# Notebook: an antibody Fv against an HTH arsR-type domain protein

The binder covered a patch of target helices and loops rich in aspartate and glutamate, interspersed with arginines, a histidine and a few nonpolar residues. Such a surface offers partners for positive charges, polar groups and aromatic rings alike. The target was an HTH arsR-type domain-containing protein from Actinomycetes. Everything said here about structure or binding comes from computed predictions; nothing was measured.

Target sequence: MQFQSPEEYKVEVFRALGDPIRLDIMSRMIHSEEVACTDLERILPVSKSTISYHIKVLSGAGLVHVRKEGRNYFYRARRDIIDEHLPGLQDLIDAPR

Starting Fv: VH: EVQLQQSGPVLVKPGASVKISCKASGYTFTDYYVHWVRQSNGKSLEWIGRISPASGRTSYKHNFKDKASLTVDKSSSTAYMELHSLTSEDSAVYYCARYNLYYWGQGTTLTVSS VL: QAVVTQESALTTSPGETVTLTCRSSTGAVTDRNYANWVQEKPDHLFTGLIAGTFSRAPGVPARFSGSLIGDKAALTITGAQTEDEAIYFCALYYNRLRVFGGGTKLTVL

The two are predicted to dock like this:
Amino acid sequence: MQFQSPEEYKVEVFRALGDPIRLDIMSRMIHSEEVACTDLERILPVSKSTISYHIKVLSGAGLVHVRKEGRNYFYRARRDIIDEHLPGLQDLIDAPR
Amino acid sequence: EVQLQQSGPVLVKPGASVKISCKASGYTFTDYYVHWVRQSNGKSLEWIGRISPASGRTSYKHNFKDKASLTVDKSSSTAYMELHSLTSEDSAVYYCARYNLYYWGQGTTLTVSS
Amino acid sequence: QAVVTQESALTTSPGETVTLTCRSSTGAVTDRNYANWVQEKPDHLFTGLIAGTFSRAPGVPARFSGSLIGDKAALTITGAQTEDEAIYFCALYYNRLRVFGGGTKLTVL
Repeated sequence: MQFQSPEEYKVEVFRALGDPIRLDIMSRMIHSEEVACTDLERILPVSKSTISYHIKVLSGAGLVHVRKEGRNYFYRARRDIIDEHLPGLQDLIDAPR
Repeated sequence: EVQLQQSGPVLVKPGASVKISCKASGYTFTDYYVHWVRQSNGKSLEWIGRISPASGRTSYKHNFKDKASLTVDKSSSTAYMELHSLTSEDSAVYYCARYNLYYWGQGTTLTVSS
Repeated sequence: QAVVTQESALTTSPGETVTLTCRSSTGAVTDRNYANWVQEKPDHLFTGLIAGTFSRAPGVPARFSGSLIGDKAALTITGAQTEDEAIYFCALYYNRLRVFGGGTKLTVL
């Protein structure tokens, strides 16, 4: 993640989280610790390519780590970045439903 | 290869406190929650709580909130559970586990006896 | 104060398909309960099989699969092996808490 200021990073985070699917993905990553792409395909009412787009947006804002194992993709929240730079955000995403 | 090495068995008297350690290796310690679970008399498992090594944030099952205190030491990749005001009902095997309970430590037997 | 309920015991034979279930006292089990399945073998050897309802842990044989069937989470063993004789626990997630079921003793004869 390479942002010049805390304000610039916050703007990118809000833009990335300004979508109900991306909020849902983040919540699942907080609860499940890591989420397989194939699990999101089962659960979410969107295509594989749409999931890839949303992950790219989240990853671009430094919120998601992507791990590739063979042909399979796994996603997890960047807790290290969130805890250090965005205190309180994880509590908001991890809040009870 | 992921390993969770727990401290050895403990025998204490009622009213004591103990601290159980769980040293992690083979993965990035701060990437995953550490969960704590106990099994009494080889019966059902009870989830005690979890800790995020990245933030220190904890969640506890209600009946363990005053019984257990979870901490981590990032520099040694070690998670700790301190158990307070022990009674014979706390005698059990205590486990640490990580990555959504995929990997488990070998267990620490706690015996509370007068 | 959720209660998670599993069959106490099931018997199967090598090569057969067996399904273990995991029921919640609070209602239907959904993907938001992030079901876990854990195997206990002798000498307190615990191995995680499934997390997030569907995801198999690394190194777990493909014969193990996780799903939702009706109102329950399920662990299916397709082509059971004699080494699958074990106790299987499920756990369900509720608002930052996990609750284990009582475990199912699977016998493979």

Numbering runs sequentially along each chain. In the starting model, VH Arg50 formed a salt bridge with the target's Asp94, and VH Asp31 formed one with its Arg76. On the other chain, VL Asp31 paired with target Arg28 and VL Arg32 with target Asp24. VL Tyr34 rested on target Arg28 and His31, while VL Phe54 covered target Arg42 and Ile43. Each candidate below was compared with the current lead, which at first was this Fv.

## VH p.Tyr99Gln

This CDR-H3 edit put the candidate far above the current lead by the score, and it became the new lead. Tyr99 had made only slight contact with the target's Glu33 and Glu34. Gln99 touched Ile30, Glu33, Arg79 and Gln90, also lightly. Nearby, VH Asp31 moved against target Arg79 and Asp80 but came close to Asp83, a like charge. A polar amide probably suited these mostly polar neighbors better than a phenol ring.

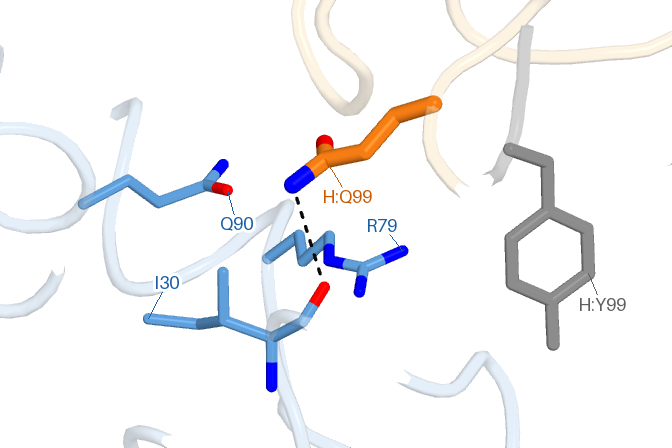
VH p.Tyr99Gln with target Ile30, Arg79 and Gln90, the old binder laid onto the new pose; old side chain gray, new one orange, target residues blue. In every panel, a dashed line is a polar contact in that particular model; the text counts only contacts that most of the models share.

## VL p.Tyr34Leu

Predicted binding was far weaker with this CDR-L1 edit, so the current lead stayed. Tyr34 had hydrogen-bonded to target Ser27 and lain against Arg28 and His31. Leu34 could not be placed with confidence. Leucine is nonpolar but has no aromatic ring, which may be what target Arg28 and His31 called for.

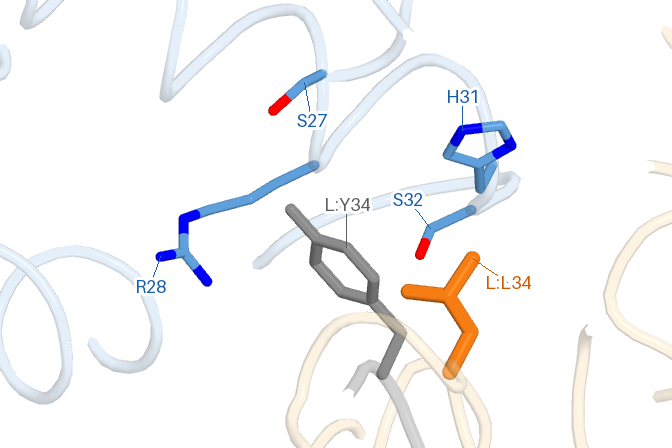
VL p.Tyr34Leu with target Ser27, Arg28, His31 and Ser32.

## VL p.Arg96Gly

This CDR-L3 edit was predicted to be very harmful, and the lead was unchanged. Arg96 had rested on target Ala95; Gly96, with no side chain, held no steady contact. Elsewhere VH Asp31 regained its salt bridge with target Arg76, and VH Tyr33 and Ser52 gained hydrogen bonds to Gln90 and Asp83. Losing a long, positive side chain beside an acidic surface may have mattered, but the listed contacts do not account for so large a drop.

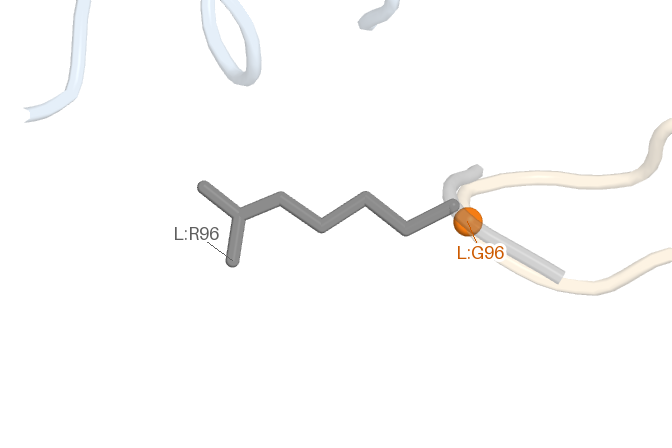
VL p.Arg96Gly, the old binder laid onto the new pose, with no target residue close enough to be drawn.

## VL p.Phe54Lys

The candidate with this CDR-L2 edit scored far below the current lead and was set aside. Phe54 had covered the target's Asp39 and Ile43, whereas Lys54 had no reliably predicted position. Exchanging a nonpolar ring for a charged chain probably gave up the match to Ile43, even with Asp39 close by.

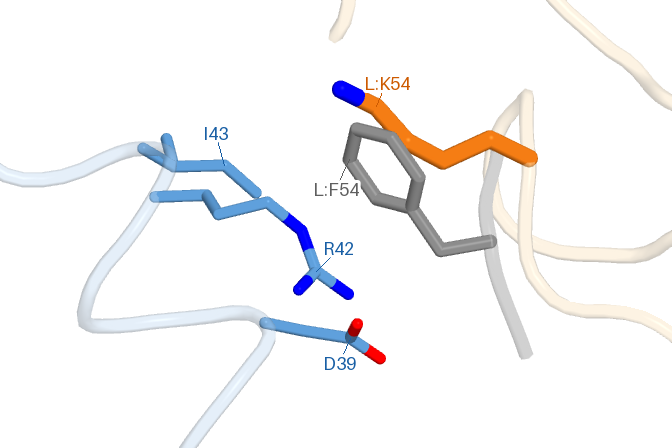
VL p.Phe54Lys with target Asp39, Arg42 and Ile43.

## VH p.Asp31Ser

Here, in CDR-H1, the edit was predicted to be helpful, and the candidate became the current lead, keeping Gln99. Asp31 had lain against target Arg79 and Asp80, hydrogen-bonded to the backbone of Asp80, and used its own backbone to reach Gln90. It also sat near Asp83. Ser31 kept only the contact with Arg79. VH Arg50 regained its salt bridge with target Asp94, while VH Tyr32 left Glu33. Removing a negative charge from beside target acids plausibly outweighed the lost contacts.

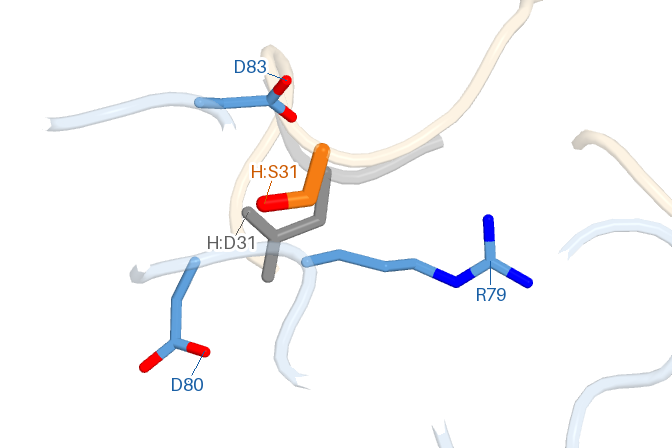
VH p.Asp31Ser with target Arg79, Asp80 and Asp83.

## VL p.Tyr34Leu, on the updated lead

Repeated with Ser31 in place, this edit again made predicted binding far weaker, and the lead stood. The tyrosine had the same contacts as before, with target Ser27, Arg28 and His31, and the leucine again lacked a confident position. The missing aromatic ring remained the likeliest reason.

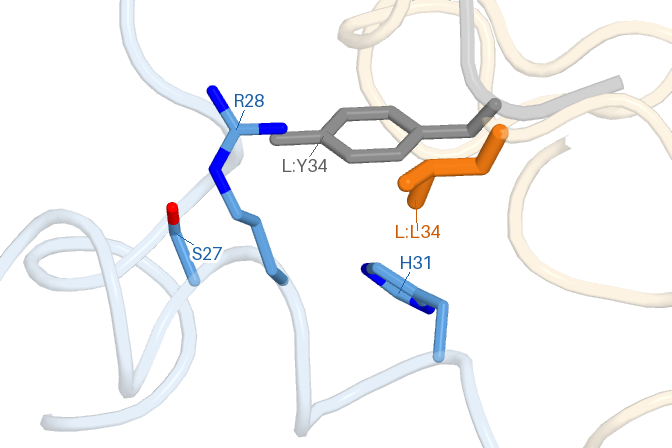
VL p.Tyr34Leu on the updated lead, with target Ser27, Arg28 and His31.

## VL p.Tyr34Arg

By the score, this candidate was far inferior to the current lead, which was retained. Arg34 did find partners: it hydrogen-bonded to target His31, lay against it, and formed a salt bridge with Asp94. It gave up Tyr34's contacts with Ser27 and Arg28, however, and VL Arg32 lost its salt bridge with Asp24. VH Gln99 also let go of the backbone of Ile30. Another positive charge near target Arg28 was probably unwelcome.

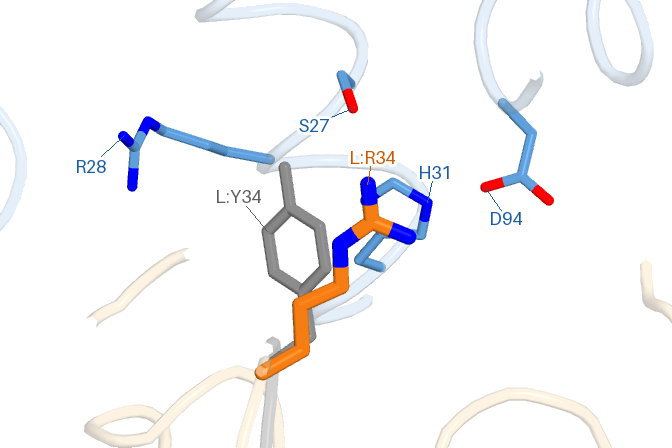
VL p.Tyr34Arg with target Ser27, Arg28, His31 and Asp94.

## VH p.Gln99Thr

This edit was predicted to be very harmful, leaving the lead as it was. In the lead, Gln99 hydrogen-bonded to the backbone of target Ile30 and to Arg79 and Gln90. Thr99 only grazed Ile30, and neighboring VH Asn100 lost its contacts with Ile30 and His31. Threonine is polar too, but probably too short to reach the same partners.

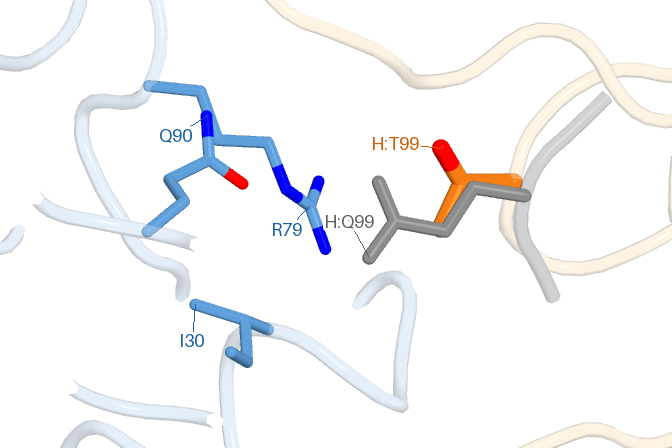
VH p.Gln99Thr with target Ile30, Arg79 and Gln90.

## VL p.Tyr34Met

Predicted binding fell far below that of the current lead, which did not change. Tyr34's contacts with target Ser27, Arg28 and His31 were replaced by a methionine with no dependable placement. Methionine is long and nonpolar, so size and greasiness alone do not seem to replace an aromatic ring here.

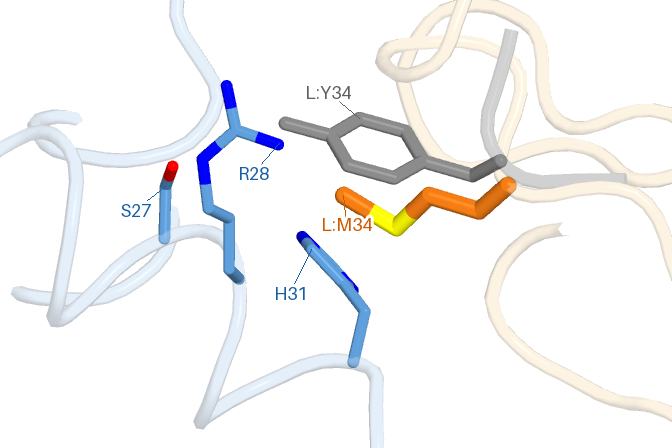
VL p.Tyr34Met with target Ser27, Arg28 and His31.

## VL p.Gly52Ser

The candidate with this CDR-L2 edit scored below the current lead and was not carried forward. Gly52 had joined target His31 backbone to backbone by a hydrogen bond. Ser52 lay against His31 without that bond. VH Asn100 exchanged its contacts with Ile30 and His31 for a hydrogen bond to Glu33, VH Tyr33 gained one to the backbone of Gln90, and VL Ala51 met Ser32. Even a small side chain may have disturbed the close backbone approach.

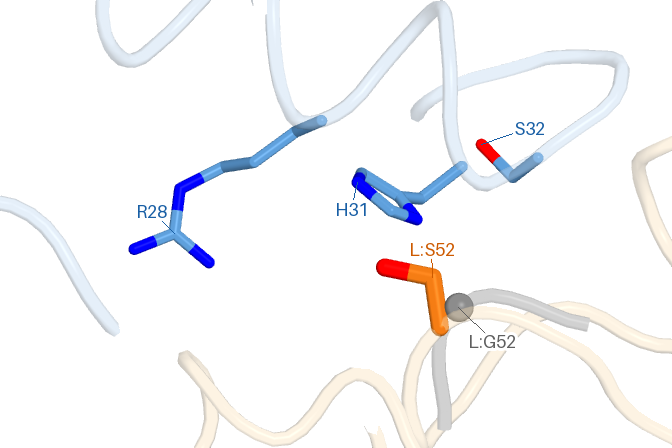
VL p.Gly52Ser with target Arg28, His31 and Ser32.

## VH p.Asn100Trp

This CDR-H3 edit was predicted to be harmless: the candidate scored about level with the lead, which was kept. Trp100 retained Asn100's hydrogen bond to the backbone of target Ile30 and its contacts with His31 and Ser32, then added Glu33 and Arg79. Against that, VH Arg98 lost its salt bridge with Glu33, and VH Tyr102 and Ala54 lost contacts with Glu33 and Asp83. Gains and losses may have roughly cancelled.

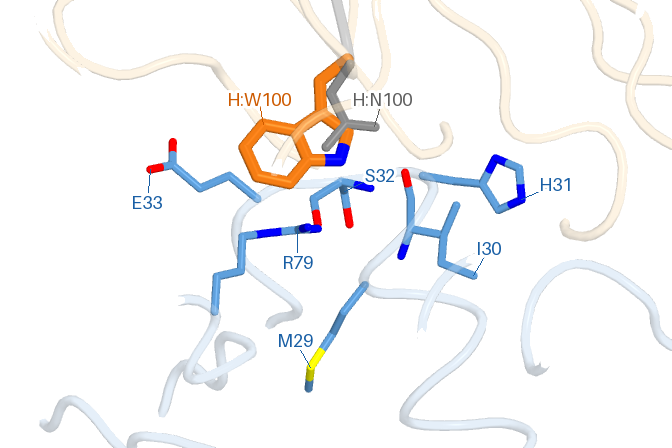
VH p.Asn100Trp with target Met29, Ile30, His31, Ser32, Glu33 and Arg79.

## VH p.Ser31Ala

Predicted binding was essentially unchanged, so Ser31 stayed in the lead. Ala31 still lay against target Arg79, touched Asp83 as well, and hydrogen-bonded to Arg79 through its own backbone. Ser31's hydroxyl had no listed hydrogen bond to lose. Like serine, alanine is small and uncharged, which seems to be enough here.

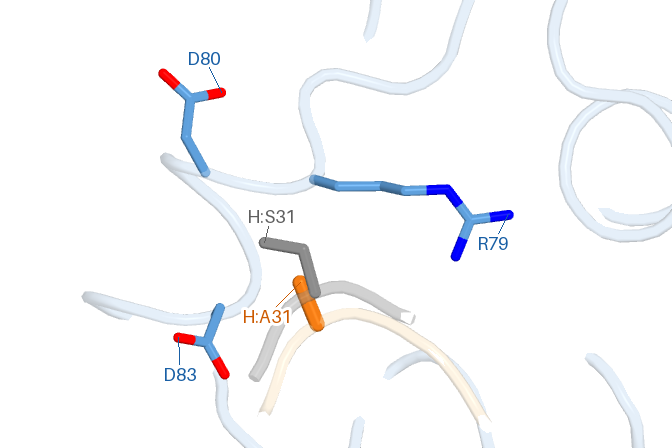
VH p.Ser31Ala with target Arg79, Asp80 and Asp83.

## VL p.Gly52Lys

This candidate was far inferior by the score, and the current lead remained. The backbone hydrogen bond between Gly52 and target His31 was gone, and Lys52 had no trustworthy position. A long, charged side chain probably fitted even less well than serine where glycine had come so close.

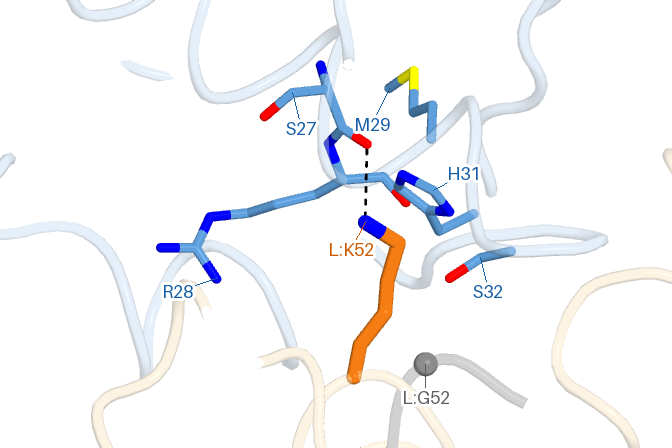
VL p.Gly52Lys with target Ser27, Arg28, Met29, His31 and Ser32.

## VH p.Ser52Thr

This CDR-H2 edit scored level with the current lead and was not adopted. Ser52 had no steady target contact; Thr52 hydrogen-bonded to target Asp91 and lay against it. Meanwhile VH Tyr33 lost its own hydrogen bond to Asp91, VL Tyr34 lost the one to Ser27, and VL Asn95 left Pro96. The new contact may simply have offset those losses.

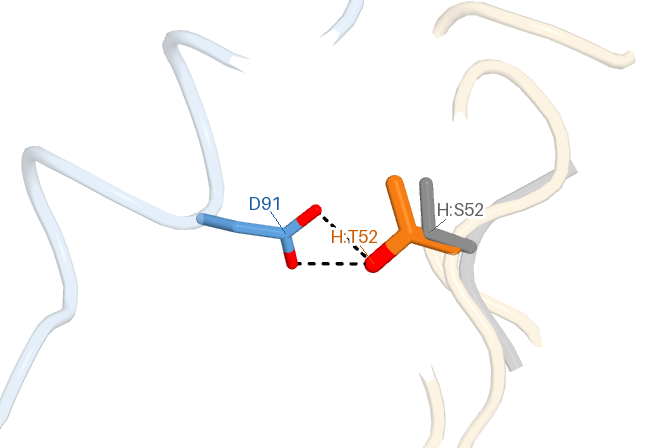
VH p.Ser52Thr with target Asp91.

## VL p.Asn95Leu

This CDR-L3 edit was predicted to be harmful, and the lead held. Asn95 and Leu95 both rested on target Pro96, so the contacts do not explain the weaker prediction.

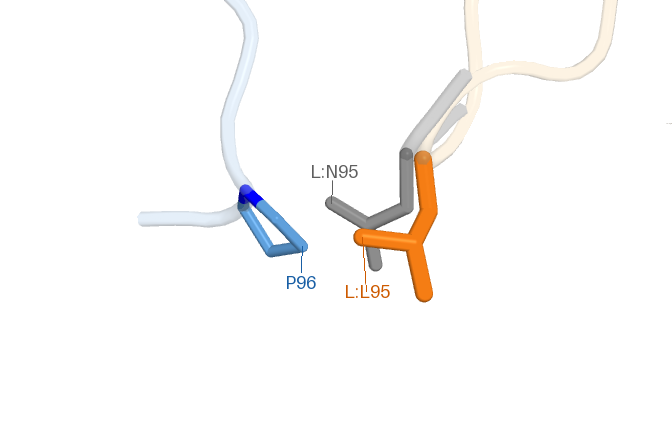
VL p.Asn95Leu with target Pro96.

## VL p.Tyr34Pro

The candidate scored below the current lead, which stayed in place. Pro34 still touched target His31 but lost Tyr34's contacts with Ser27 and Arg28. VL Asp31 moved against Arg28 and VH Tyr33 gained a hydrogen bond to Asp94, while VH Asn100 lost Ile30 and His31. Proline's ring is not aromatic, and it probably could not span both Arg28 and His31.

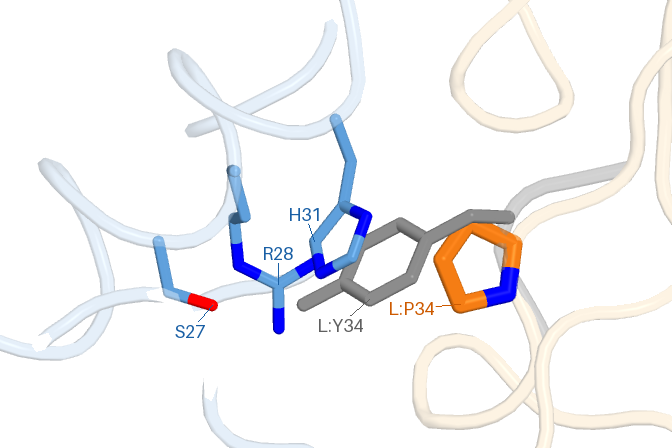
VL p.Tyr34Pro with target Ser27, Arg28 and His31.

## The overall best

The best design carried two edits, VH p.Tyr99Gln and VH p.Asp31Ser, and scored far above the starting Fv.

Final Fv: VH: EVQLQQSGPVLVKPGASVKISCKASGYTFTSYYVHWVRQSNGKSLEWIGRISPASGRTSYKHNFKDKASLTVDKSSSTAYMELHSLTSEDSAVYYCARQNLYYWGQGTTLTVSS VL: QAVVTQESALTTSPGETVTLTCRSSTGAVTDRNYANWVQEKPDHLFTGLIAGTFSRAPGVPARFSGSLIGDKAALTITGAQTEDEAIYFCALYYNRLRVFGGGTKLTVL

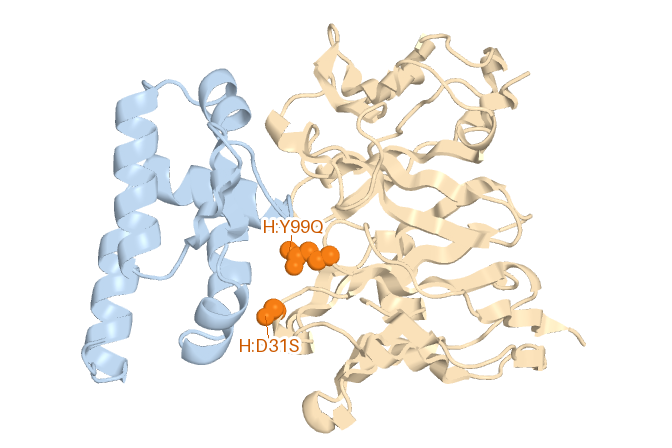
The whole final complex, target pale blue and binder pale orange, with the side chains that differ from the start as orange spheres.

## What this target wants from a binder

The predictions favored a tyrosine at VL 34, resting on target Arg28 and His31. Leucine, methionine, arginine and proline all scored lower there, so neither greasiness nor charge was a substitute. The hydrogen bond to Ser27 looked less essential, since it vanished with VH p.Ser52Thr at no predicted cost.

At VH 99, they favored glutamine, a polar side chain long enough for target Ile30, Arg79 and Gln90; tyrosine and threonine both fared far worse. At VH 31, a small, uncharged residue was preferred, with serine and alanine about equal, and aspartate was best avoided near target Asp80 and Asp83.

VL 52 was best left as glycine, close to target His31, and VL 54 as phenylalanine rather than lysine, against Ile43. Arginine at VL 96 and asparagine at VL 95 were also worth keeping, though the reasons are unclear and each was tested against only one alternative. VH 100 and VH 52 tolerated the single changes tried. The salt bridges from VH Arg50 to target Asp94 and from VL Arg32 to target Asp24 suit the charges involved, but neither arginine was itself varied, so their importance remains an expectation.